User: The target is bacterial large ribosomal subunit protein bL21: MYAVINFKGHQYKVKEGDKFVVNRLETEEGKNLTVKEVLMTFDEAETDIKVGHPFVEGGKVELKVLSHRLGDKIRVFKMKAKKRYMRNKGHRQNETVVEVVKIG

The starting nanobody, numbered sequentially along the chain like the target, is: QVQLVQSGGGLVQAGGSLRLSCAASVRLSDIMVMGWYRQAPGKQRELVADIFSRGTTVYADSGKGRFTISRDNAKNTVYLQMNRLKPEDTAVYYCHALLRGGGGEPAWGQGTQVTVSS

The predicted pose of the binder on its target:
Amino acid sequence: MYAVINFKGHQYKVKEGDKFVVNRLETEEGKNLTVKEVLMTFDEAETDIKVGHPFVEGGKVELKVLSHRLGDKIRVFKMKAKKRYMRNKGHRQNETVVEVVKIG
Amino acid sequence: QVQLVQSGGGLVQAGGSLRLSCAASVRLSDIMVMGWYRQAPGKQRELVADIFSRGTTVYADSGKGRFTISRDNAKNTVYLQMNRLKPEDTAVYYCHALLRGGGGEPAWGQGTQVTVSS
Repeated sequence: MYAVINFKGHQYKVKEGDKFVVNRLETEEGKNLTVKEVLMTFDEAETDIKVGHPFVEGGKVELKVLSHRLGDKIRVFKMKAKKRYMRNKGHRQNETVVEVVKIG
Repeated sequence: QVQLVQSGGGLVQAGGSLRLSCAASVRLSDIMVMGWYRQAPGKQRELVADIFSRGTTVYADSGKGRFTISRDNAKNTVYLQMNRLKPEDTAVYYCHALLRGGGGEPAWGQGTQVTVSS
């Protein structure tokens, strides 16, 4: 069983047991969260296909927060709110690793 | 990443027909789902049609009976035949694809405008 979810501005194709990385969440390690913005669900045999309009009614995907971490180093220009200057500094994105624990 | 190259949009009179094409940069056997969404100004992007790897097709009610999705595996291309077009079919049409294997983001084409005039 696969789901396509809309989560934090991105779409992900997922199945139970998948692990993936998102921008840092506030949810604590070991806690679950529920995604209700489910665009479709389908099986590989194509015997149970549901497509949302835009979201599948009653569709949900449960994620478990596995860890929070710093990602790979990247370069970013930071702008103050008034846009008076830029500065070049190294930056590492705060990231959260999640696991797909249940679809449906 | 998969690239999707769309073609075939444009302006057509109500009652007319168009065929949209979407060519993938990978073999269609590597794709689980391929198809079309559309978005009219001020509206949410909505499904038009999908074709799944085993050949199962799914159509939104708005185009059922008028639209036909098909594929040509030799050309790595999916087609949307749109017949009896109505002004309410006016939208930007986006090709999408979901690859086989582990998780990943869907691939999207750049979009093509379809305009149906009365």

Reply: All structures and binding outcomes here are predictions, with no affinity measurements behind them.

User: What happens with V33I in the binder's CDR1 and G55E in its CDR2?

Reply: Predicted affinity is essentially unchanged, so the starting sequence remains the working design. Ile33 rests against the target's Phe42 just as valine does, and Glu55, like glycine, only grazes the target's Glu46. Neither larger side chain finds a new partner.

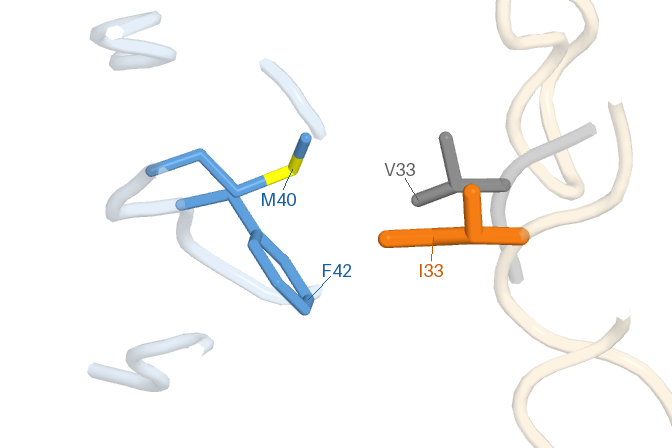
V33I beside the target's Met40 and Phe42, with the old side chain gray, the new one orange and target residues blue. These views use one predicted model apiece and draw its polar contacts as dashes; some don't hold up in repeat predictions, and the text doesn't count them.

User: And R54W, in CDR2?

Reply: That mutant scores far below the working design and is dropped. Arg54 hydrogen-bonds to the backbone of the target's Glu44 and lies along Ala45 and Glu46. With tryptophan, the complex cannot be placed reliably. A flexible, positive side chain probably suits this acidic loop better than a bulky ring.

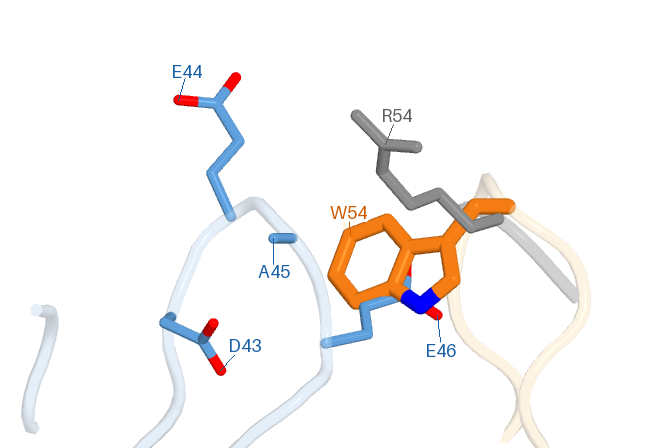
R54W laid onto the earlier design's pose, near target residues Asp43 to Glu46.

User: What about T56I in the same loop?

Reply: It ranks worse and is not kept. Thr56 hydrogen-bonds to the target's Glu46 through both side chain and backbone, and touches Ile49. The mutant has no dependable binding geometry, though a wholly nonpolar side chain may be a poor neighbor for that glutamate.

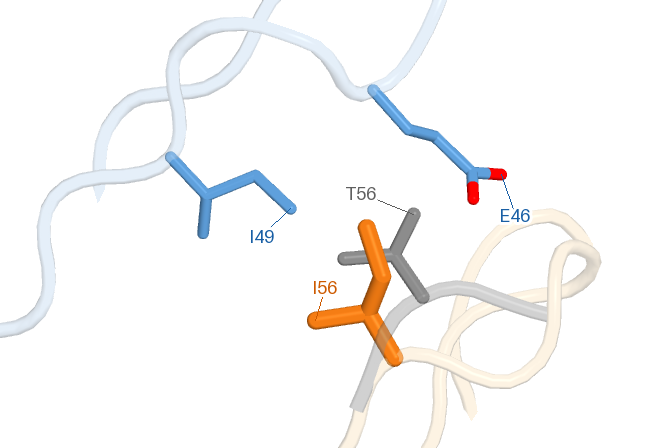
T56I with the target's Glu46 and Ile49.

User: How does M32W in CDR1 fare together with L98W in CDR3?

Reply: The calculation disfavors the pair, so neither stays. Met32 sits against the target's Tyr2, Lys13 and Phe42, while Trp32 trades Lys13 for Glu44. Trp98 keeps leucine's contact with target Val4 but exchanges Phe42 for Tyr12 and Lys13. The binder's Arg100 also loses its salt bridge to Glu44, so the added bulk may displace polar contacts nearby.

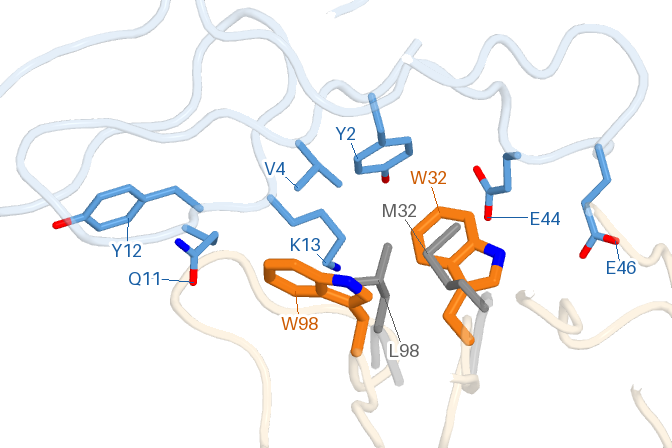
M32W and L98W among target residues including Tyr2, Val4, Tyr12, Lys13 and Glu44.

User: Suppose the edits are F52S in CDR2 and P106N in CDR3.

Reply: Predicted affinity decreases sharply, and both are discarded. Phe52 covers the target's Phe42, Glu46 and Ile49, and Pro106 leans on its Gln11. The mutant yields no trustworthy pose. Removing an aromatic ring from a largely hydrophobic patch is a plausible cause, but the edits cannot be separated.

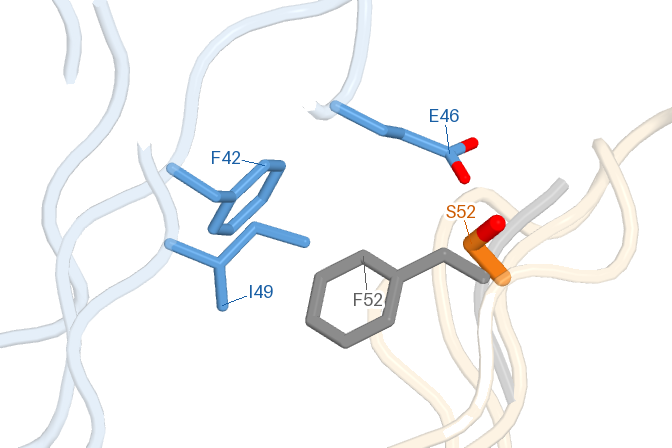
F52S laid onto the earlier design's pose, by the target's Phe42, Glu46 and Ile49.

User: What does E105W do in CDR3?

Reply: The mutant is predicted to bind more weakly, so Glu105 stays. Glutamate hydrogen-bonds to the target's His10, whereas tryptophan merely lies against it. The large ring apparently does not repay the polar contact it replaces.

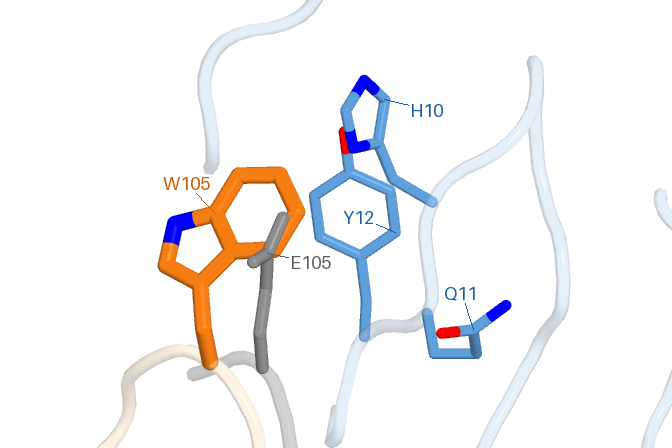
E105W next to the target's His10, Gln11 and Tyr12.

User: And G103A, also in CDR3?

Reply: It scores far above the starting sequence and becomes the working design. Gly103 hardly reaches the target's Lys13 and Asp18. Ala103 nestles against Asp18 and Phe20, and its backbone hydrogen-bonds to Asp18. Elsewhere, the binder's Phe52 gains target Met40, Leu98 gains Lys13 and Glu105 gains Tyr12. The methyl group likely fills a small space while steadying a floppy, glycine-rich loop.

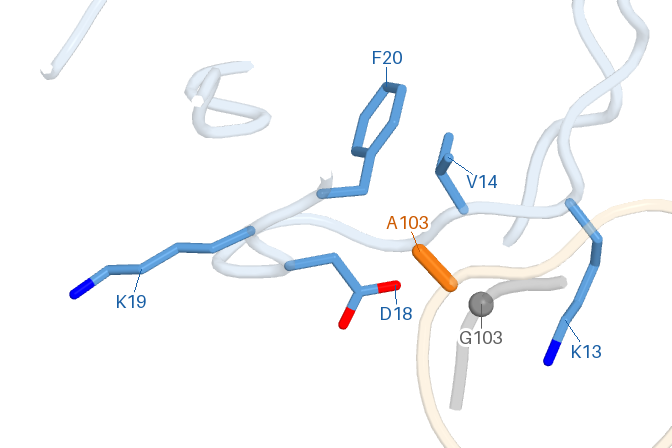
G103A near the target's Lys13, Val14, Asp18 and Phe20.

User: From there, what about R54N in CDR2 with G101S in CDR3?

Reply: This mutant ranks much worse and is set aside. Asn54 hydrogen-bonds to the target's Glu46 but lacks arginine's reach to Glu44 and Ala45, and the binder's Thr56 lets go of Glu46. Ser101 loses the backbone bond that glycine makes to target Lys13. Either edit could be responsible, though the result agrees with R54W in pointing to arginine's value.

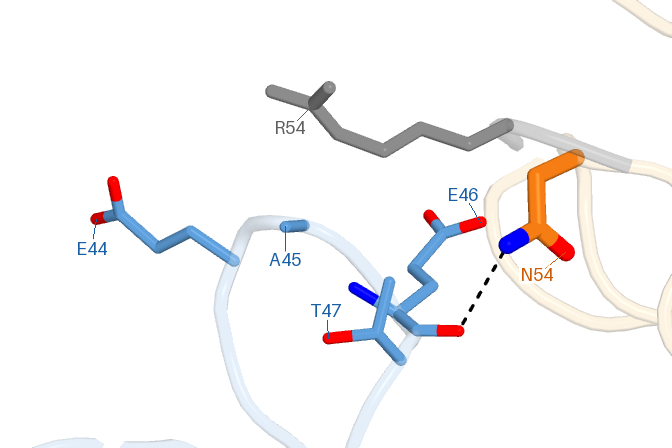
R54N along the target loop from Glu44 to Thr47.

User: How about V33T, A103G and G104N together?

Reply: They score below the working design, which stands. Thr33 retains valine's contact with the target's Phe42. Asn104 keeps the backbone pairing with target Lys13 and adds contacts with Asp18 and Phe20, but Gly103 gives up alanine's hold on those same residues. The binder's Gly102 and Glu105 also lose hydrogen bonds. Undoing G103A probably contributes, given that edit's effect alone.

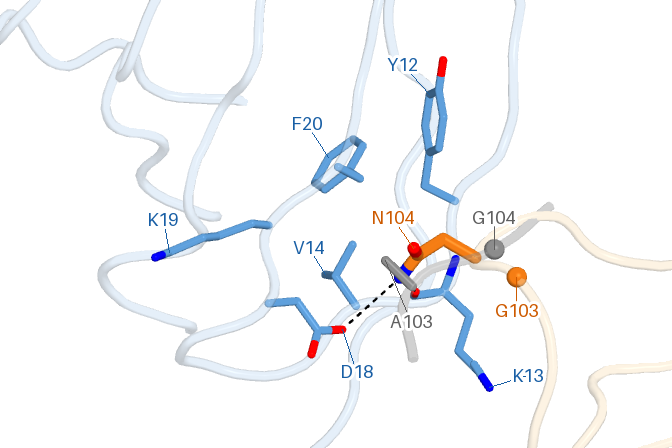
G104N and A103G near the target's Lys13, Asp18 and Phe20.

User: And M32R, V33A and G104R?

Reply: The calculation strongly disfavors them, and none is carried forward. Arg32 leaves the target's Tyr2 and forms salt bridges with Glu44 and Glu46, while the binder's Thr56 loses its hydrogen bonds to Glu46. Ala33 falls short of target Phe42, and Arg104 only preserves glycine's backbone pairing with Lys13. New charge pairs apparently fail to offset the lost packing and hydrogen bonds.

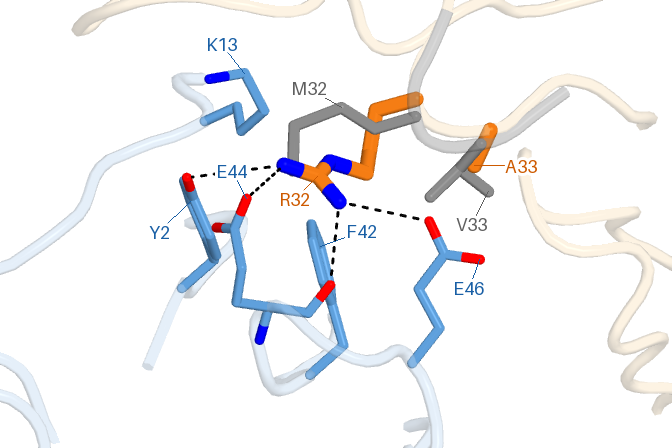
M32R and V33A with the target's Tyr2, Lys13, Phe42, Glu44 and Glu46.

User: What does M32Q do by itself?

Reply: Predicted affinity decreases, so the working design is unchanged. Gln32 touches the target's Tyr2 and Phe42, as methionine does, but its amide gains no hydrogen bond, which may be costly beside aromatic rings. The binder's Glu105 also loses its bond to target His10.

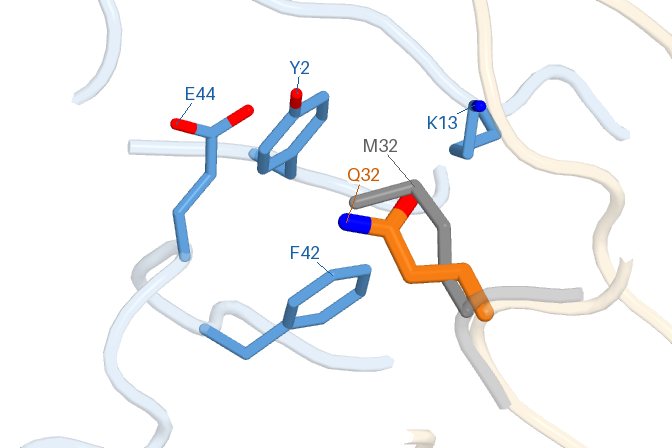
M32Q among the target's Tyr2, Lys13, Phe42 and Glu44.

User: And M32Q combined with P106A?

Reply: That pair is favored by the calculation, and both edits enter the working design. Gln32 now hydrogen-bonds to the target's Lys13, keeping Phe42 but leaving Tyr2. Ala106 retains proline's contact with target Gln11 and adds a backbone-to-backbone bond, plausibly because alanine has the amide hydrogen that proline lacks. The binder's Tyr37 and His96 also bond to Gln11, while Thr56 shifts its grip to the backbone of target Glu46. Since M32Q alone ranks worse, P106A seems to make the difference, alone or in cooperation with it.

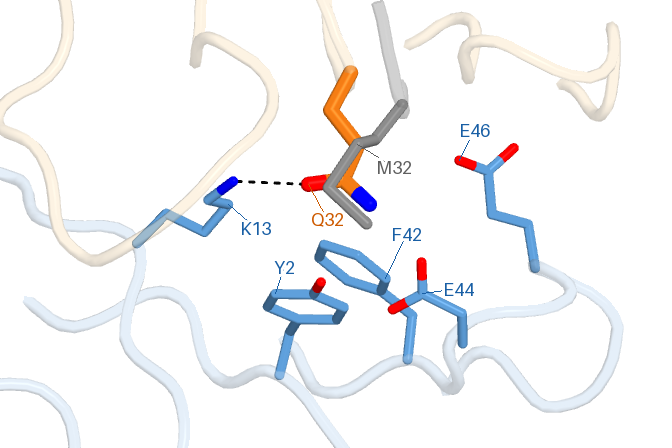
M32Q in the double mutant, with the target's Tyr2, Lys13, Phe42, Glu44 and Glu46.

User: What happens now with T56K?

Reply: It scores about level and is not adopted. Lys56 hydrogen-bonds to the backbone of the target's Thr47 in place of Glu46, and still touches Ile49. Unlike isoleucine, lysine offers both a carbon chain and a polar tip, which may explain the even trade.

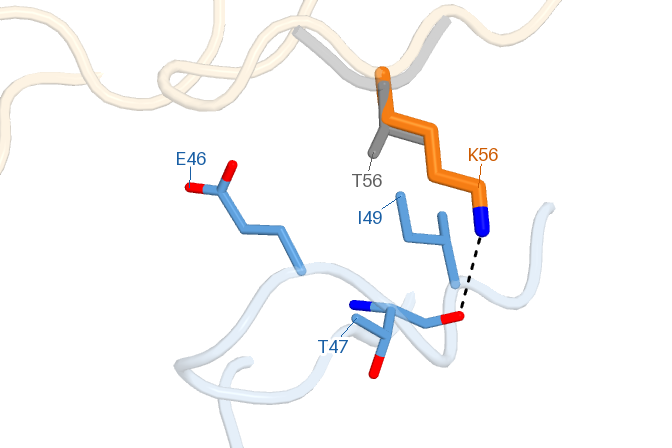
T56K beside the target's Glu46, Thr47 and Ile49.

User: What if T56K comes with S53Y in CDR2 and E105P in CDR3?

Reply: The ranking hardly moves, and the working design stays. Tyr53 keeps the backbone bond to the target's Glu46 but loses serine's side-chain bond, and Lys56 rests against Glu46 and Ile49. Pro105 still contacts target His10 and Tyr12 without glutamate's hydrogen bond, so that bond appears dispensable in this combination.

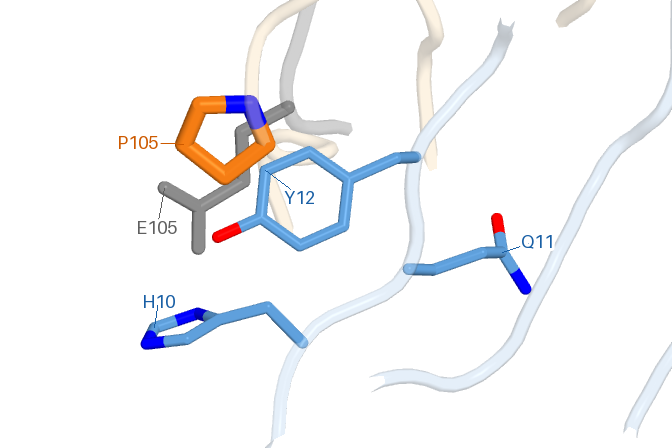
E105P by the target's His10, Gln11 and Tyr12.

User: How does A106S fare?

Reply: It is predicted to bind far more weakly, so alanine remains. Ser106 makes the same backbone bond and contact with the target's Gln11, and these direct contacts don't explain the drop. Elsewhere, binder Trp108 gains a bond to Gln11, but Tyr37 loses one, Gln32 loses its bond to target Lys13, and Phe52 leaves Met40. The hydroxyl may subtly shift how the binder sits.

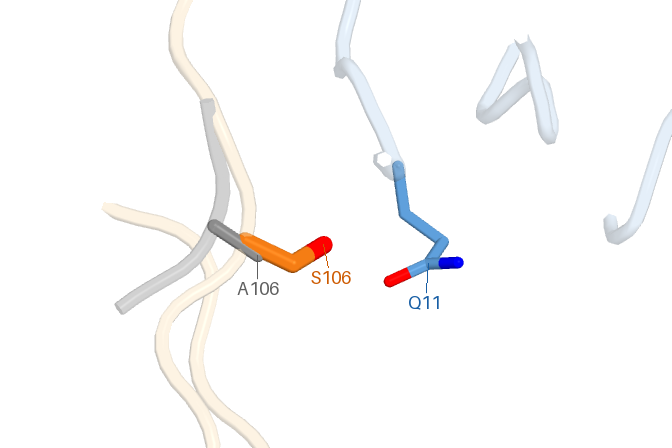
A106S with the target's Gln11.

User: What about V33I, S53Y and G104A together?

Reply: Predicted affinity increases, and this mutant becomes the working design. Each position keeps its main contact: Ile33 with the target's Phe42, Tyr53 with Glu46 through its backbone alone, and Ala104 with the Lys13 backbone. Binder Arg54 and Thr56 regain hydrogen bonds to the acidic loop, while Gln32 now touches Lys13 without bonding. Alanine may further stiffen CDR3, but no mutant isolates any of these edits.

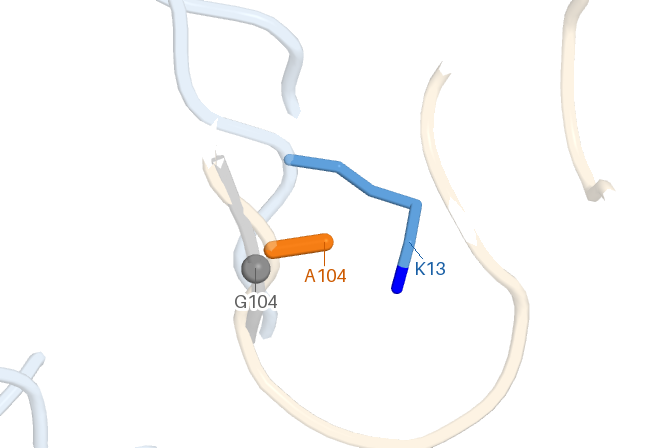
G104A alongside the target's Lys13.

User: And D50I in CDR2 with A104Y?

Reply: The pair ranks worse and is left out. Ile50 settles against the target's Met40, which aspartate only brushes, but the binder's Phe52 loses that same contact. Tyr104 keeps the backbone pairing with target Lys13 and gains nothing from its ring. Binder Leu98 and Trp108 also lose contact with target Tyr12 and Gln11, respectively, so crowding is a possible cause.

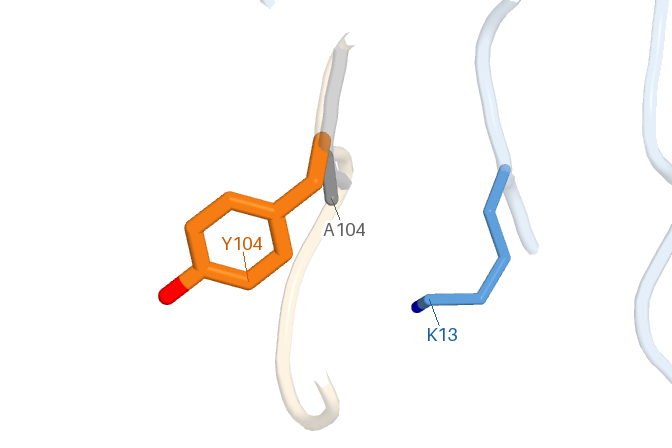
A104Y alongside the target's Lys13.

User: What do H96Y, R100H and G102N do in CDR3?

Reply: They score below the working design and are not retained. Tyr96 loses histidine's hydrogen bond to the target's Gln11, and the binder's Tyr37 loses its own. Asn102 exchanges glycine's backbone bond to target Lys13 for contact with Asp18. Position 100 is peripheral by now, with either side chain. The lost hydrogen bonds are the likeliest explanation.

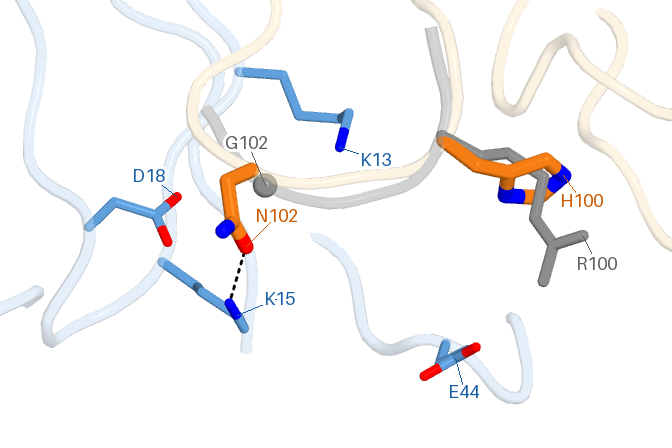
G102N and R100H near the target's Lys13, Lys15, Asp18 and Glu44.

User: Which design is best overall?

Reply: The one carrying M32Q, V33I, S53Y, G103A, G104A and P106A. It is predicted to bind far more tightly than the start, with a confidently modelled interface: QVQLVQSGGGLVQAGGSLRLSCAASVRLSDIQIMGWYRQAPGKQRELVADIFYRGTTVYADSGKGRFTISRDNAKNTVYLQMNRLKPEDTAVYYCHALLRGGAAEAAWGQGTQVTVSS

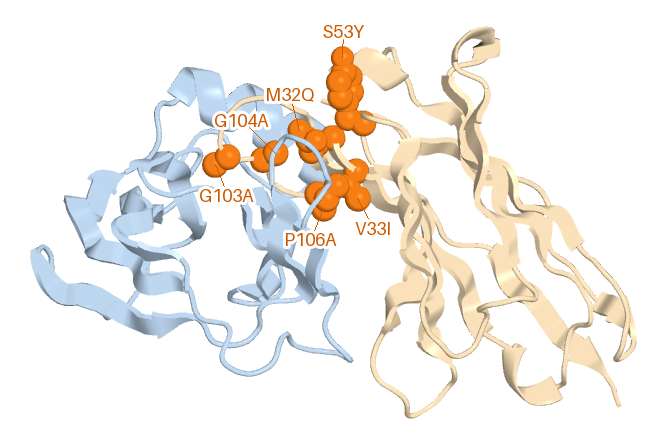
The whole final complex, with the target pale blue, the binder pale orange and side chains that differ from the start as orange spheres.

User: So what does this target want from a binder?

Reply: The predictions favor a CDR3 whose backbone hydrogen-bonds along the target strand from Gln11 to Lys13, using mostly small residues. That means glycine at binder positions 101 and 102 and alanine at 103, 104 and 106. Ala103, against target Asp18 and Phe20, has the clearest support. Binder Tyr37 and His96 supply polar partners for Gln11.

On the hydrophobic patch formed by the target's Met40, Phe42 and Ile49, they favor the binder's aromatic Phe52, with valine or isoleucine at 33. Leu98 covers target Val4 and Tyr12 nearby, and Gln32 is favored only in company with Ala106. At the acidic loop from target Glu44 to Glu46, they favor arginine at binder position 54 and a side chain that can hydrogen-bond at 56.

The single edits to avoid are tryptophan at 54 or 105, isoleucine at 56 and serine at 106. Combinations that put tryptophan at 32 and 98, shrink 33 or 52, or enlarge 104 beyond alanine are also disfavored, though the blame there is shared. New salt bridges or bulk bring no predicted benefit here when existing hydrogen bonds and packing are lost in exchange.